Designing a minibinder for a Streptomyces HNH domain-containing protein

The binder covers a patch of the target made of beta strands and their neighboring loops, where an exposed strand edge lies beside several aromatic side chains. The target is an HNH domain-containing protein from Streptomyces, possibly a single domain of it, and the binder has 72 residues. Every structure and every change in binding described here comes from computation rather than measurement.

Target sequence: MEEAGYSCAVPTCRAMTTEIAHIEPYAKVKDHAFDNLIALCPNCHTRYDLRKDIPKASIVTYKRNLAVLNGRYSDLERRLLEEGADYPPGQWIPIHIGVRILIRNLIADGLLAEVDDFRYKITGNDLGGIKTTEFYQFTEKGREFMERWREAEPLID

Starting binder sequence: GLFDNYITLYLGDDEIVVSPDRGDDESYVEATLGEFSIRVDEPEDVKVEVDEDPSKVKITFPSGFILTVEKQ

Structure prediction before any mutation:
Amino acid sequence: MEEAGYSCAVPTCRAMTTEIAHIEPYAKVKDHAFDNLIALCPNCHTRYDLRKDIPKASIVTYKRNLAVLNGRYSDLERRLLEEGADYPPGQWIPIHIGVRILIRNLIADGLLAEVDDFRYKITGNDLGGIKTTEFYQFTEKGREFMERWREAEPLID
Amino acid sequence: GLFDNYITLYLGDDEIVVSPDRGDDESYVEATLGEFSIRVDEPEDVKVEVDEDPSKVKITFPSGFILTVEKQ
């Protein structure tokens, strides 16, 4: 459950009620190892096991991609990636300067960048005029990264 | 959580539209400045000021946070 952040491992679903599913059937391989387990909502579990609407290759890729995300990105970064897949094009993201360190890996990997648009000046300040907020957007690389995740494409290769 | 009162900002169509909080059942206030769009969810006690020349939007939150967007 911790692997998927308590939501369905299928990126386009994200249902919060999940159950443990076997990637290879237990009856066939007798394997409860972590590598053979994935968290799916009951609907996606049925789609995979019974209806075969979700290919095994996609499930394997989703699990591999979760390992990449969990191994590099903070909880805030993973939440931004999950929500960012649904953002309209051109959306700017306000981030308090006090939490910049928590998004450092998205920035370092070139997935998220501070907005620098010559057409608009944007400031986020307190009452005393002190800057408290920076504005970011997902780069084209970041949008391709989120697309790969949604489409069950490898995040690294 | 930390992002319960999200401010949604995006670049869109090239029109200025202000949707002030009217105290109706709307759960958000939206202002646009050219292609830039500003949406505030849960907009209680948010003050929106629009200056059409030089095209500026100022949003003051009850917390004291001030968001300003100005078209250059």
């Amino acid at each position: 459950m911790e692997e998927a952040g308590y939501s369905c491992a299928v990126p386009t679903c994200r249902a919060m009620t999940t159950e443990i599913a076997h990637i290879e059937p237990y009856a066939k391989v007798k394997d409860h190892a972590f590598d053979n387990l994935i968290a799916l909502c009951p609907n996606c579990h049925t789609r995979y096991d019974l209806r075969k609407d979700i290919p095994k290759a996609s499930i394997v890729t989703y699990k591999r991609n979760l390992a990449v995300l969990n191994g590099r990105y903070s909880d805030l970064e993973r939440r931004l990636l999950e929500e960012g897949a649904d953002y309209p094009p051109g959306q700017w993201i306000p981030i308090h300067i006090g939490v910049r360190i928590l998004i450092r890996n998205l920035i370092a990997d070139g997935l998220l960048a501070e907005v620098d648009d010559f057409r608009y000046k944007i400031t986020g300040n307190d009452l005393g005029g002190i800057k408290t907020t920076e504005f970011y957007q997902f780069t084209e690389k970041g949008r391709e990264f989120m697309e790969r995740w949604r489409e069950a494409e490898p995040l690294i290769d | 959580g930390l992002f319960d009162n999200y401010i949604t900002l995006y670049l869109g169509d090239d029109e200025i539209v202000v949707s002030p909080d009217r105290g109706d059942d709307e759960s958000y206030v939206e202002a646009t400045l050219g292609e830039f769009s500003i949406r505030v969810d849960e907009p209680e006690d948010v003050k929106v000021e629009v200056d059409e020349d030089p095209s500026k939007v100022k949003i003051t939150f009850p917390s004291g946070f001030i968001l300003t967007v100005e078209k250059q």

In the starting model, binder strand 7 pairs with the target's edge. Binder residues 64, 66, 68, 70 and 72 form backbone hydrogen bonds with target Leu127, Asn125, Thr123, Lys121 and Arg119, respectively. Binder strands 1, 3 and 4 also reach the target, and binder Glu35 forms a salt bridge with target Arg119. Substitutions always refer to the binder, and each variant is made from, and compared with, the best design so far.

The first variant is Val69→Glu. This valine, on strand 7, packs against target Tyr120 and Ile122. Predicted binding is much weaker, and no reliable pose emerges. A carboxylate placed against these largely nonpolar side chains would probably lose water without gaining a compensating partner.

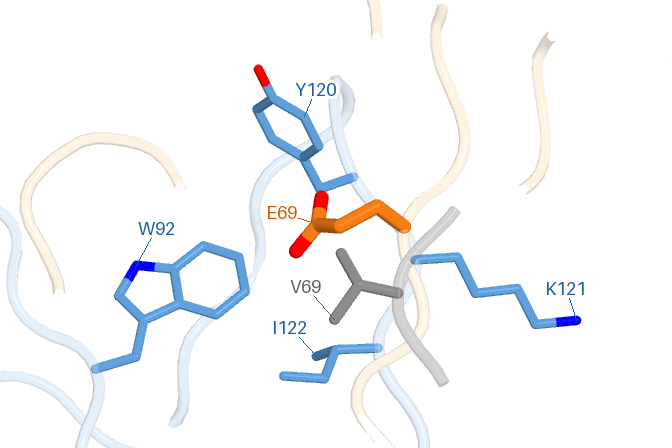
Val69→Glu laid onto the earlier pose, with the old side chain in gray, the new one in orange, and target Trp92, Tyr120, Lys121 and Ile122 in blue. Throughout, dashed lines are the polar contacts of just the one model drawn; some don't hold up in repeat predictions, and the text doesn't count them.

Tyr10→Lys replaces a ring on strand 1 that rests against target Pro88 and Gln91. The substitution is predicted to be neutral. The lysine makes no lasting contact and binder Leu9 stops packing on target Trp92, while the backbone of binder Val17 gains a hydrogen bond to Gln91. The ring may contribute little, or the new bond may offset its loss.

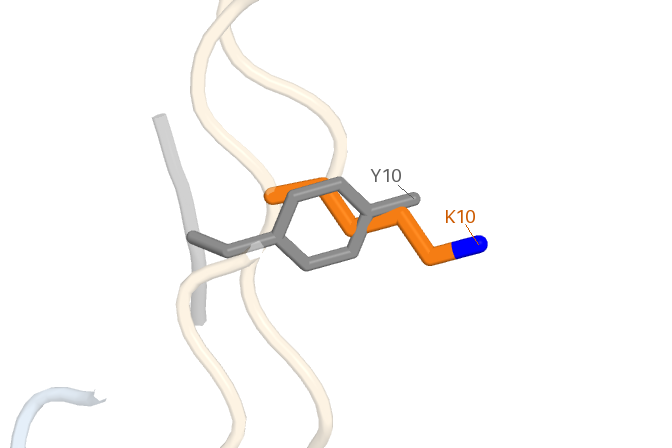
Tyr10→Lys, with the old binder laid onto the new pose and no target residue near enough to draw.

Tyr10→Asn puts a small amide in place of the same ring beside Pro88 and Gln91. Predicted binding is essentially unchanged. The asparagine only grazes target Pro89. Since two quite different replacements are tolerated, the tyrosine's packing seems dispensable.

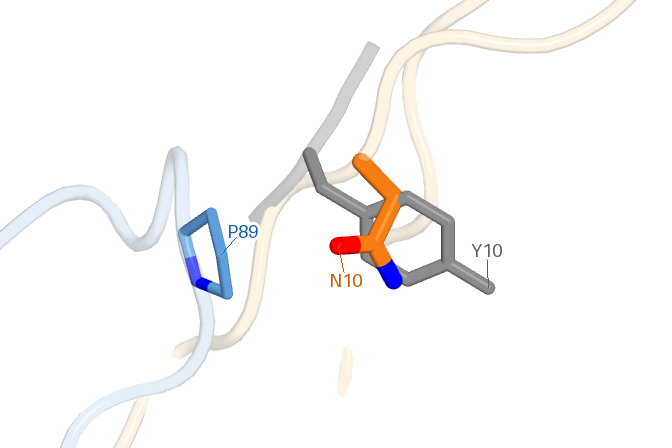
Tyr10→Asn near target Pro89, with the old binder laid onto the new pose.

Lys71→Met alters a strand 7 residue that lies against target Tyr120. The change is predicted to be neutral. Methionine just brushes target Arg119 and Tyr120; binder Ile16 gains packing on Tyr120, and binder Gln72 loses its packing on Arg119. Neither charge nor a close fit appears essential at position 71.

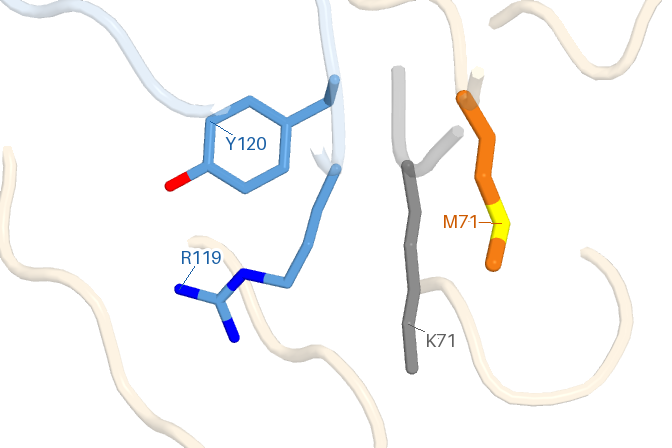
Lys71→Met beside target Arg119 and Tyr120.

Ile66→Val/Leu67→Val/Val69→Met changes three strand 7 residues together. Ile66 bonds to target Asn125 through its backbone and packs on Leu127, Leu67 touches target Phe135, and Val69 meets Tyr120 and Ile122. Predicted binding stays about the same. Val66 preserves both interactions, Val67 only skims target Ile122 and Thr123, and Met69 packs on Tyr120 alone. Binder Leu9 also loses its packing on Trp92. The strand seems to accept some exchange among nonpolar side chains, though individual gains and losses could cancel.

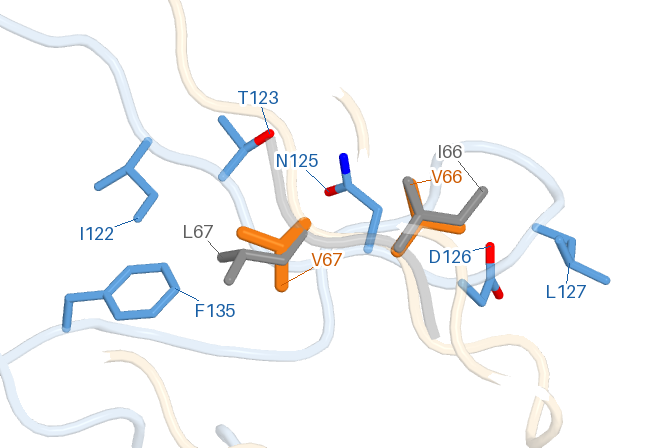
Ile66→Val and Leu67→Val near target Ile122, Thr123, Asn125, Leu127 and Phe135.

Phe36→Lys removes a strand 4 ring that contacts target Trp92, Tyr120 and Ile122. Predicted binding is stronger, and this becomes the best design so far. The pose shifts, and the lysine lies against target Gly90 and Trp92. Binder Ser37 now forms a backbone hydrogen bond with Trp92, binder Ile38 packs on that tryptophan, and binder Leu33 packs on Tyr120. Meanwhile binder Leu9 and Lys71 give up their packing on Trp92 and Tyr120, respectively. Removing the rigid ring may let the binder settle more favorably, so the benefit need not come from the charge.

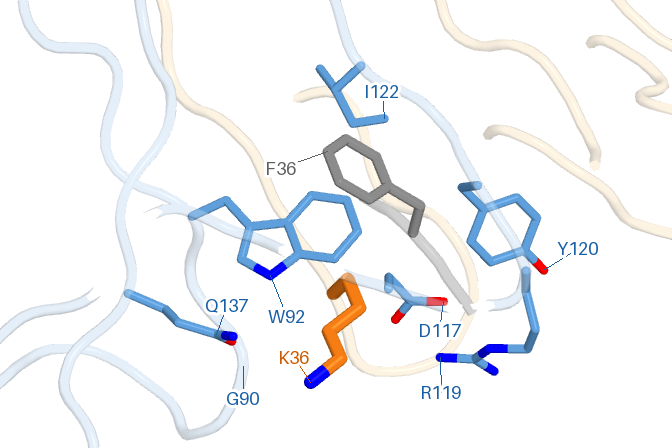
Phe36→Lys among target Gly90, Trp92, Arg119, Tyr120 and Ile122.

With Lys36 carried forward, Phe65→Ile replaces the strand 7 ring lying over target Gly124 and Thr133. It is predicted to destabilize the complex greatly. Isoleucine retains only the Thr133 contact, the pose moves, and binder Lys36 leaves Gly90. New contacts from binder Val69 and Lys71 to Tyr120, and from Gln72 to the backbone of target Phe118, do not make up the loss. Glycine has no side chain, so it leaves a flat spot that a ring probably covers better than a branched group can.

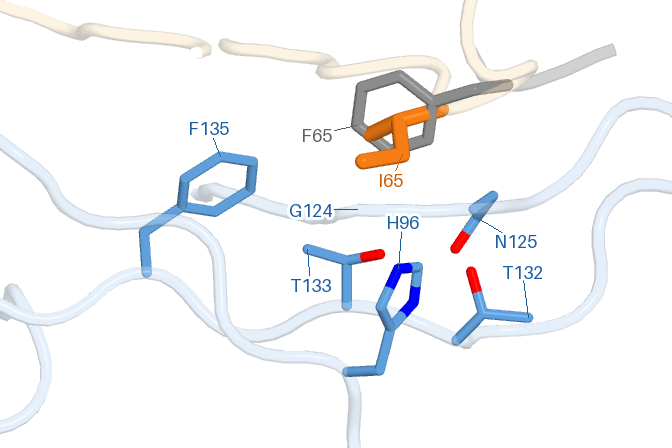
Phe65→Ile near target Gly124, Asn125, Thr133 and Phe135.

Val69→Ala shortens a side chain that, in the current pose, packs on target Ile122. The substitution is predicted to be strongly deleterious, and the binder cannot be placed with confidence. Alanine adds no charge, so taken with the glutamate result, this suggests that the site needs enough nonpolar bulk to fill it.

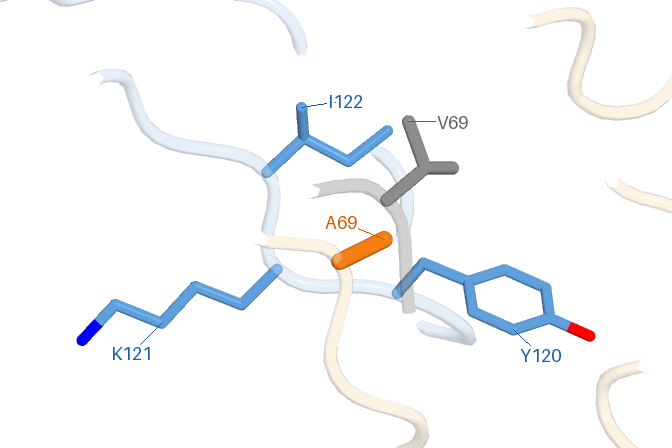
Val69→Ala beside target Tyr120, Lys121 and Ile122.

Gln72→Tyr changes the binder's terminal residue. The glutamine hydrogen-bonds to the backbones of target Asp117 and Tyr120, pairs through its own backbone with Arg119, and packs against Arg119, Tyr120 and Lys121. Predicted binding is far weaker, with no dependable pose. An amide can both donate and accept hydrogen bonds in a small space, an arrangement the bulkier tyrosine probably cannot reproduce.

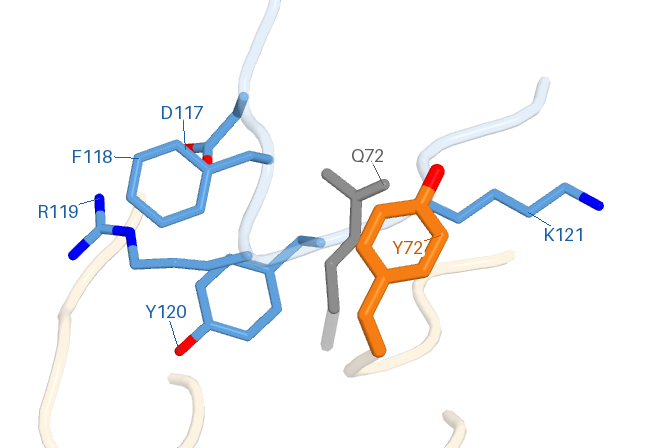
Gln72→Tyr beside target Asp117, Phe118, Arg119, Tyr120 and Lys121.

Phe65→Asp returns to the ring over target Gly124 and Thr133. A large destabilization of the complex is predicted, and the binder's placement becomes uncertain. Aspartate is small and charged, yet nonpolar isoleucine also fares badly here. The likely common cause is loss of the broad aromatic face.

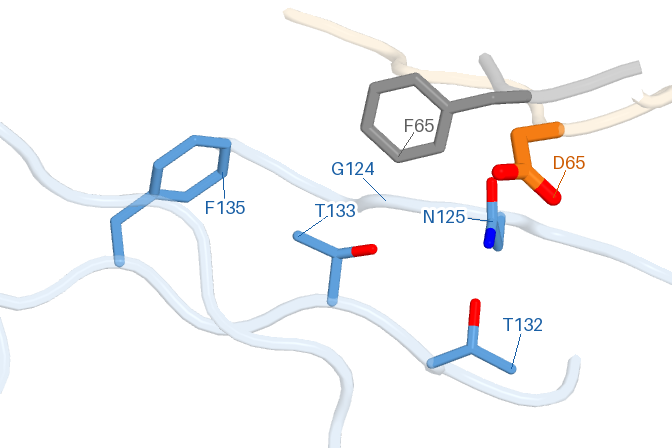
Phe65→Asp near target Gly124, Asn125, Thr133 and Phe135.

Lys36→Leu exchanges the side chain resting on target Gly90 and Trp92. This is predicted to be neutral, so the lysine stays. In a shifted pose, leucine packs on Trp92 and Tyr120 and bonds to Tyr120 through its backbone. The contacts gained earlier by binder Leu33, Ser37 and Ile38 disappear, while binder Leu2 reaches target Leu76 and binder Phe3 reaches target Arg79 and Leu80. Position 36 apparently needs no positive charge. Both residues lack the original ring, but their different contacts leave the explanation open.

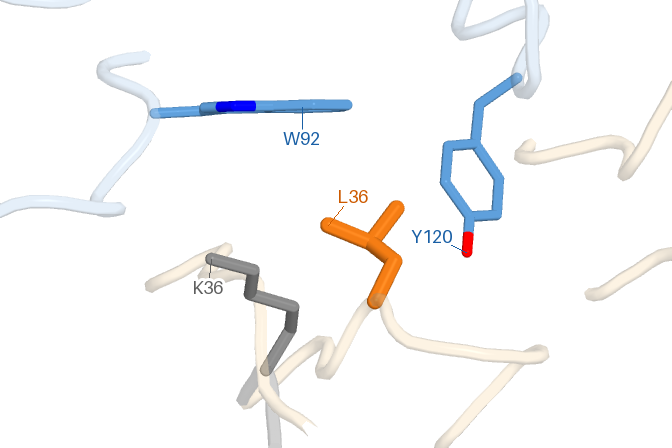
Lys36→Leu beside target Trp92 and Tyr120, with the old binder laid onto the new pose.

Ile66→Tyr alters the residue that pairs with target Asn125 and packs on Leu127. Predicted binding becomes much weaker, and no trustworthy pose is found. Valine was tolerated here as part of a triple substitution. Both it and isoleucine are compact and branch at the beta carbon, which suits a strand, whereas a long ring may crowd the target's loop.

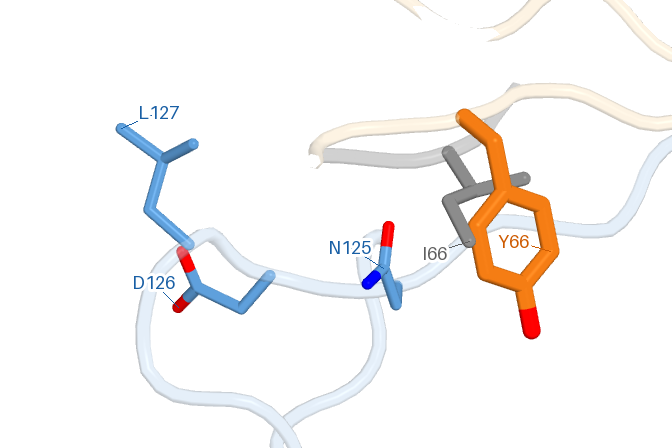
Ile66→Tyr next to target Asn125, Asp126 and Leu127.

Leu33→Ile swaps isomers at a strand 3 position touching target Tyr120. The substitution is predicted to be beneficial and is carried forward. Isoleucine touches the same tyrosine, so the contacts do not explain the gain. Its greater preference for beta strands may help steady the binder.

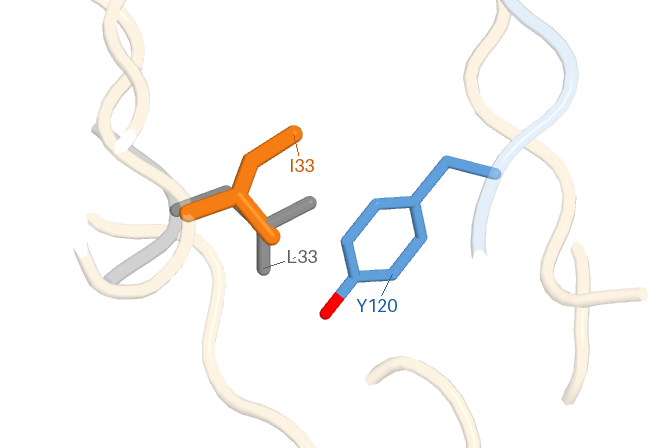
Leu33→Ile beside target Tyr120.

Pro43→Ala changes a loop residue with no persistent target contact. Predicted binding hardly changes. Alanine also stays clear of the target, although binder Gln72 loses its bond to the Asp117 backbone. That one bond may therefore be expendable.

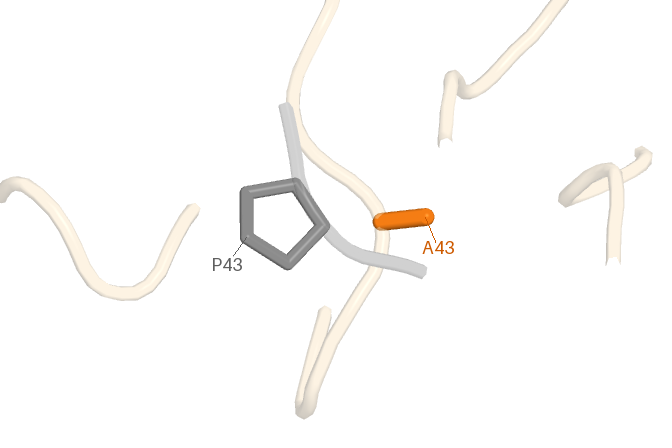
Pro43→Ala, with no target residue close enough to show.

Ala31→Ile/Ile38→Val/Val69→Ile spans strands 3, 4 and 7. Ala31 has no regular target contact, Ile38 packs on target Trp92 and Phe135, and Val69 now touches both Tyr120 and Ile122. The combination is predicted to stabilize the complex and becomes the best design so far. Ile31 remains off the interface, Val38 adds target Pro94 to its partners, Ile69 keeps both neighbors, and binder Leu67 gains packing on Ile122. The nonpolar surfaces may fit together more closely, but no single substitution can be credited.

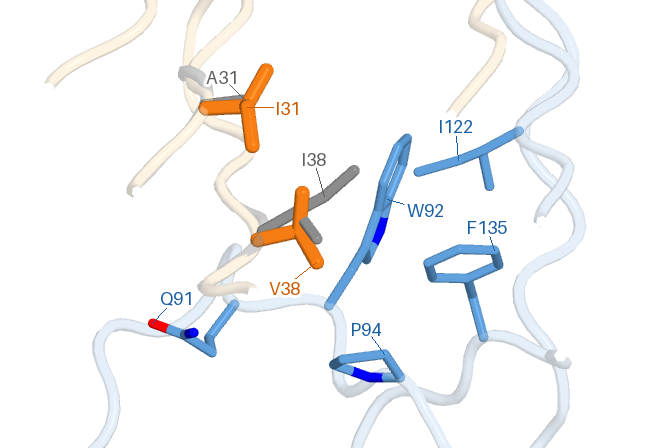
Ile38→Val and Ala31→Ile, shown with target Gln91, Trp92, Pro94, Ile122 and Phe135.

Glu42→Asn removes a charge from a loop residue that makes no sustained contact with the target. It is predicted to be neutral and is not kept. Asparagine finds no partner either, which probably explains the lack of effect.

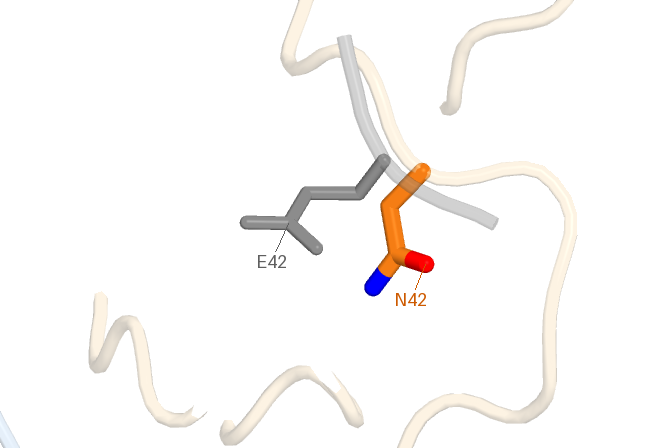
Glu42→Asn, with no target residue within drawing range.

The best design overall carries Ala31→Ile/Leu33→Ile/Phe36→Lys/Ile38→Val/Val69→Ile. Its predicted binding is much stronger than that of the starting design, and its interface is modelled with confidence.

Final binder sequence: GLFDNYITLYLGDDEIVVSPDRGDDESYVEITIGEKSVRVDEPEDVKVEVDEDPSKVKITFPSGFILTIEKQ

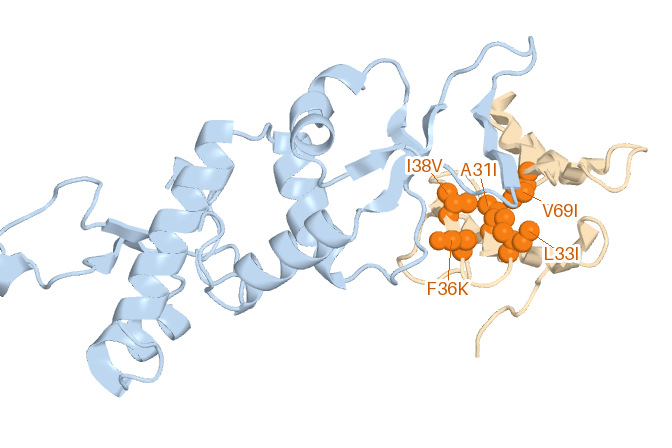
The final complex, with the target in pale blue, the binder in pale orange, and side chains that differ from the start as orange spheres.

For this target, the predictions favor a binder strand paired along the edge from Arg119 to Leu127, with well-fitted side chains. On the binder, they favor phenylalanine at 65 over target Gly124 and Thr133, a compact branched residue at 66 beside target Leu127, a medium-sized nonpolar residue at 69 against target Tyr120 and Ile122, and glutamine at 72 to bond with the target's backbone.

Beside that strand, the preferred model places binder Ile33 on target Tyr120 and binder Val38 among target Trp92, Pro94 and Phe135, with binder Ser37 bonding to the backbones of target Gly90 and Trp92. Lysine is favored over phenylalanine at binder position 36, and leucine does about as well as lysine. Binder positions 10, 42, 43 and 71 tolerate the replacements tried. The predictions argue against losing the ring at 65, putting tyrosine at 66 or 72, and either shrinking or adding a negative charge to position 69.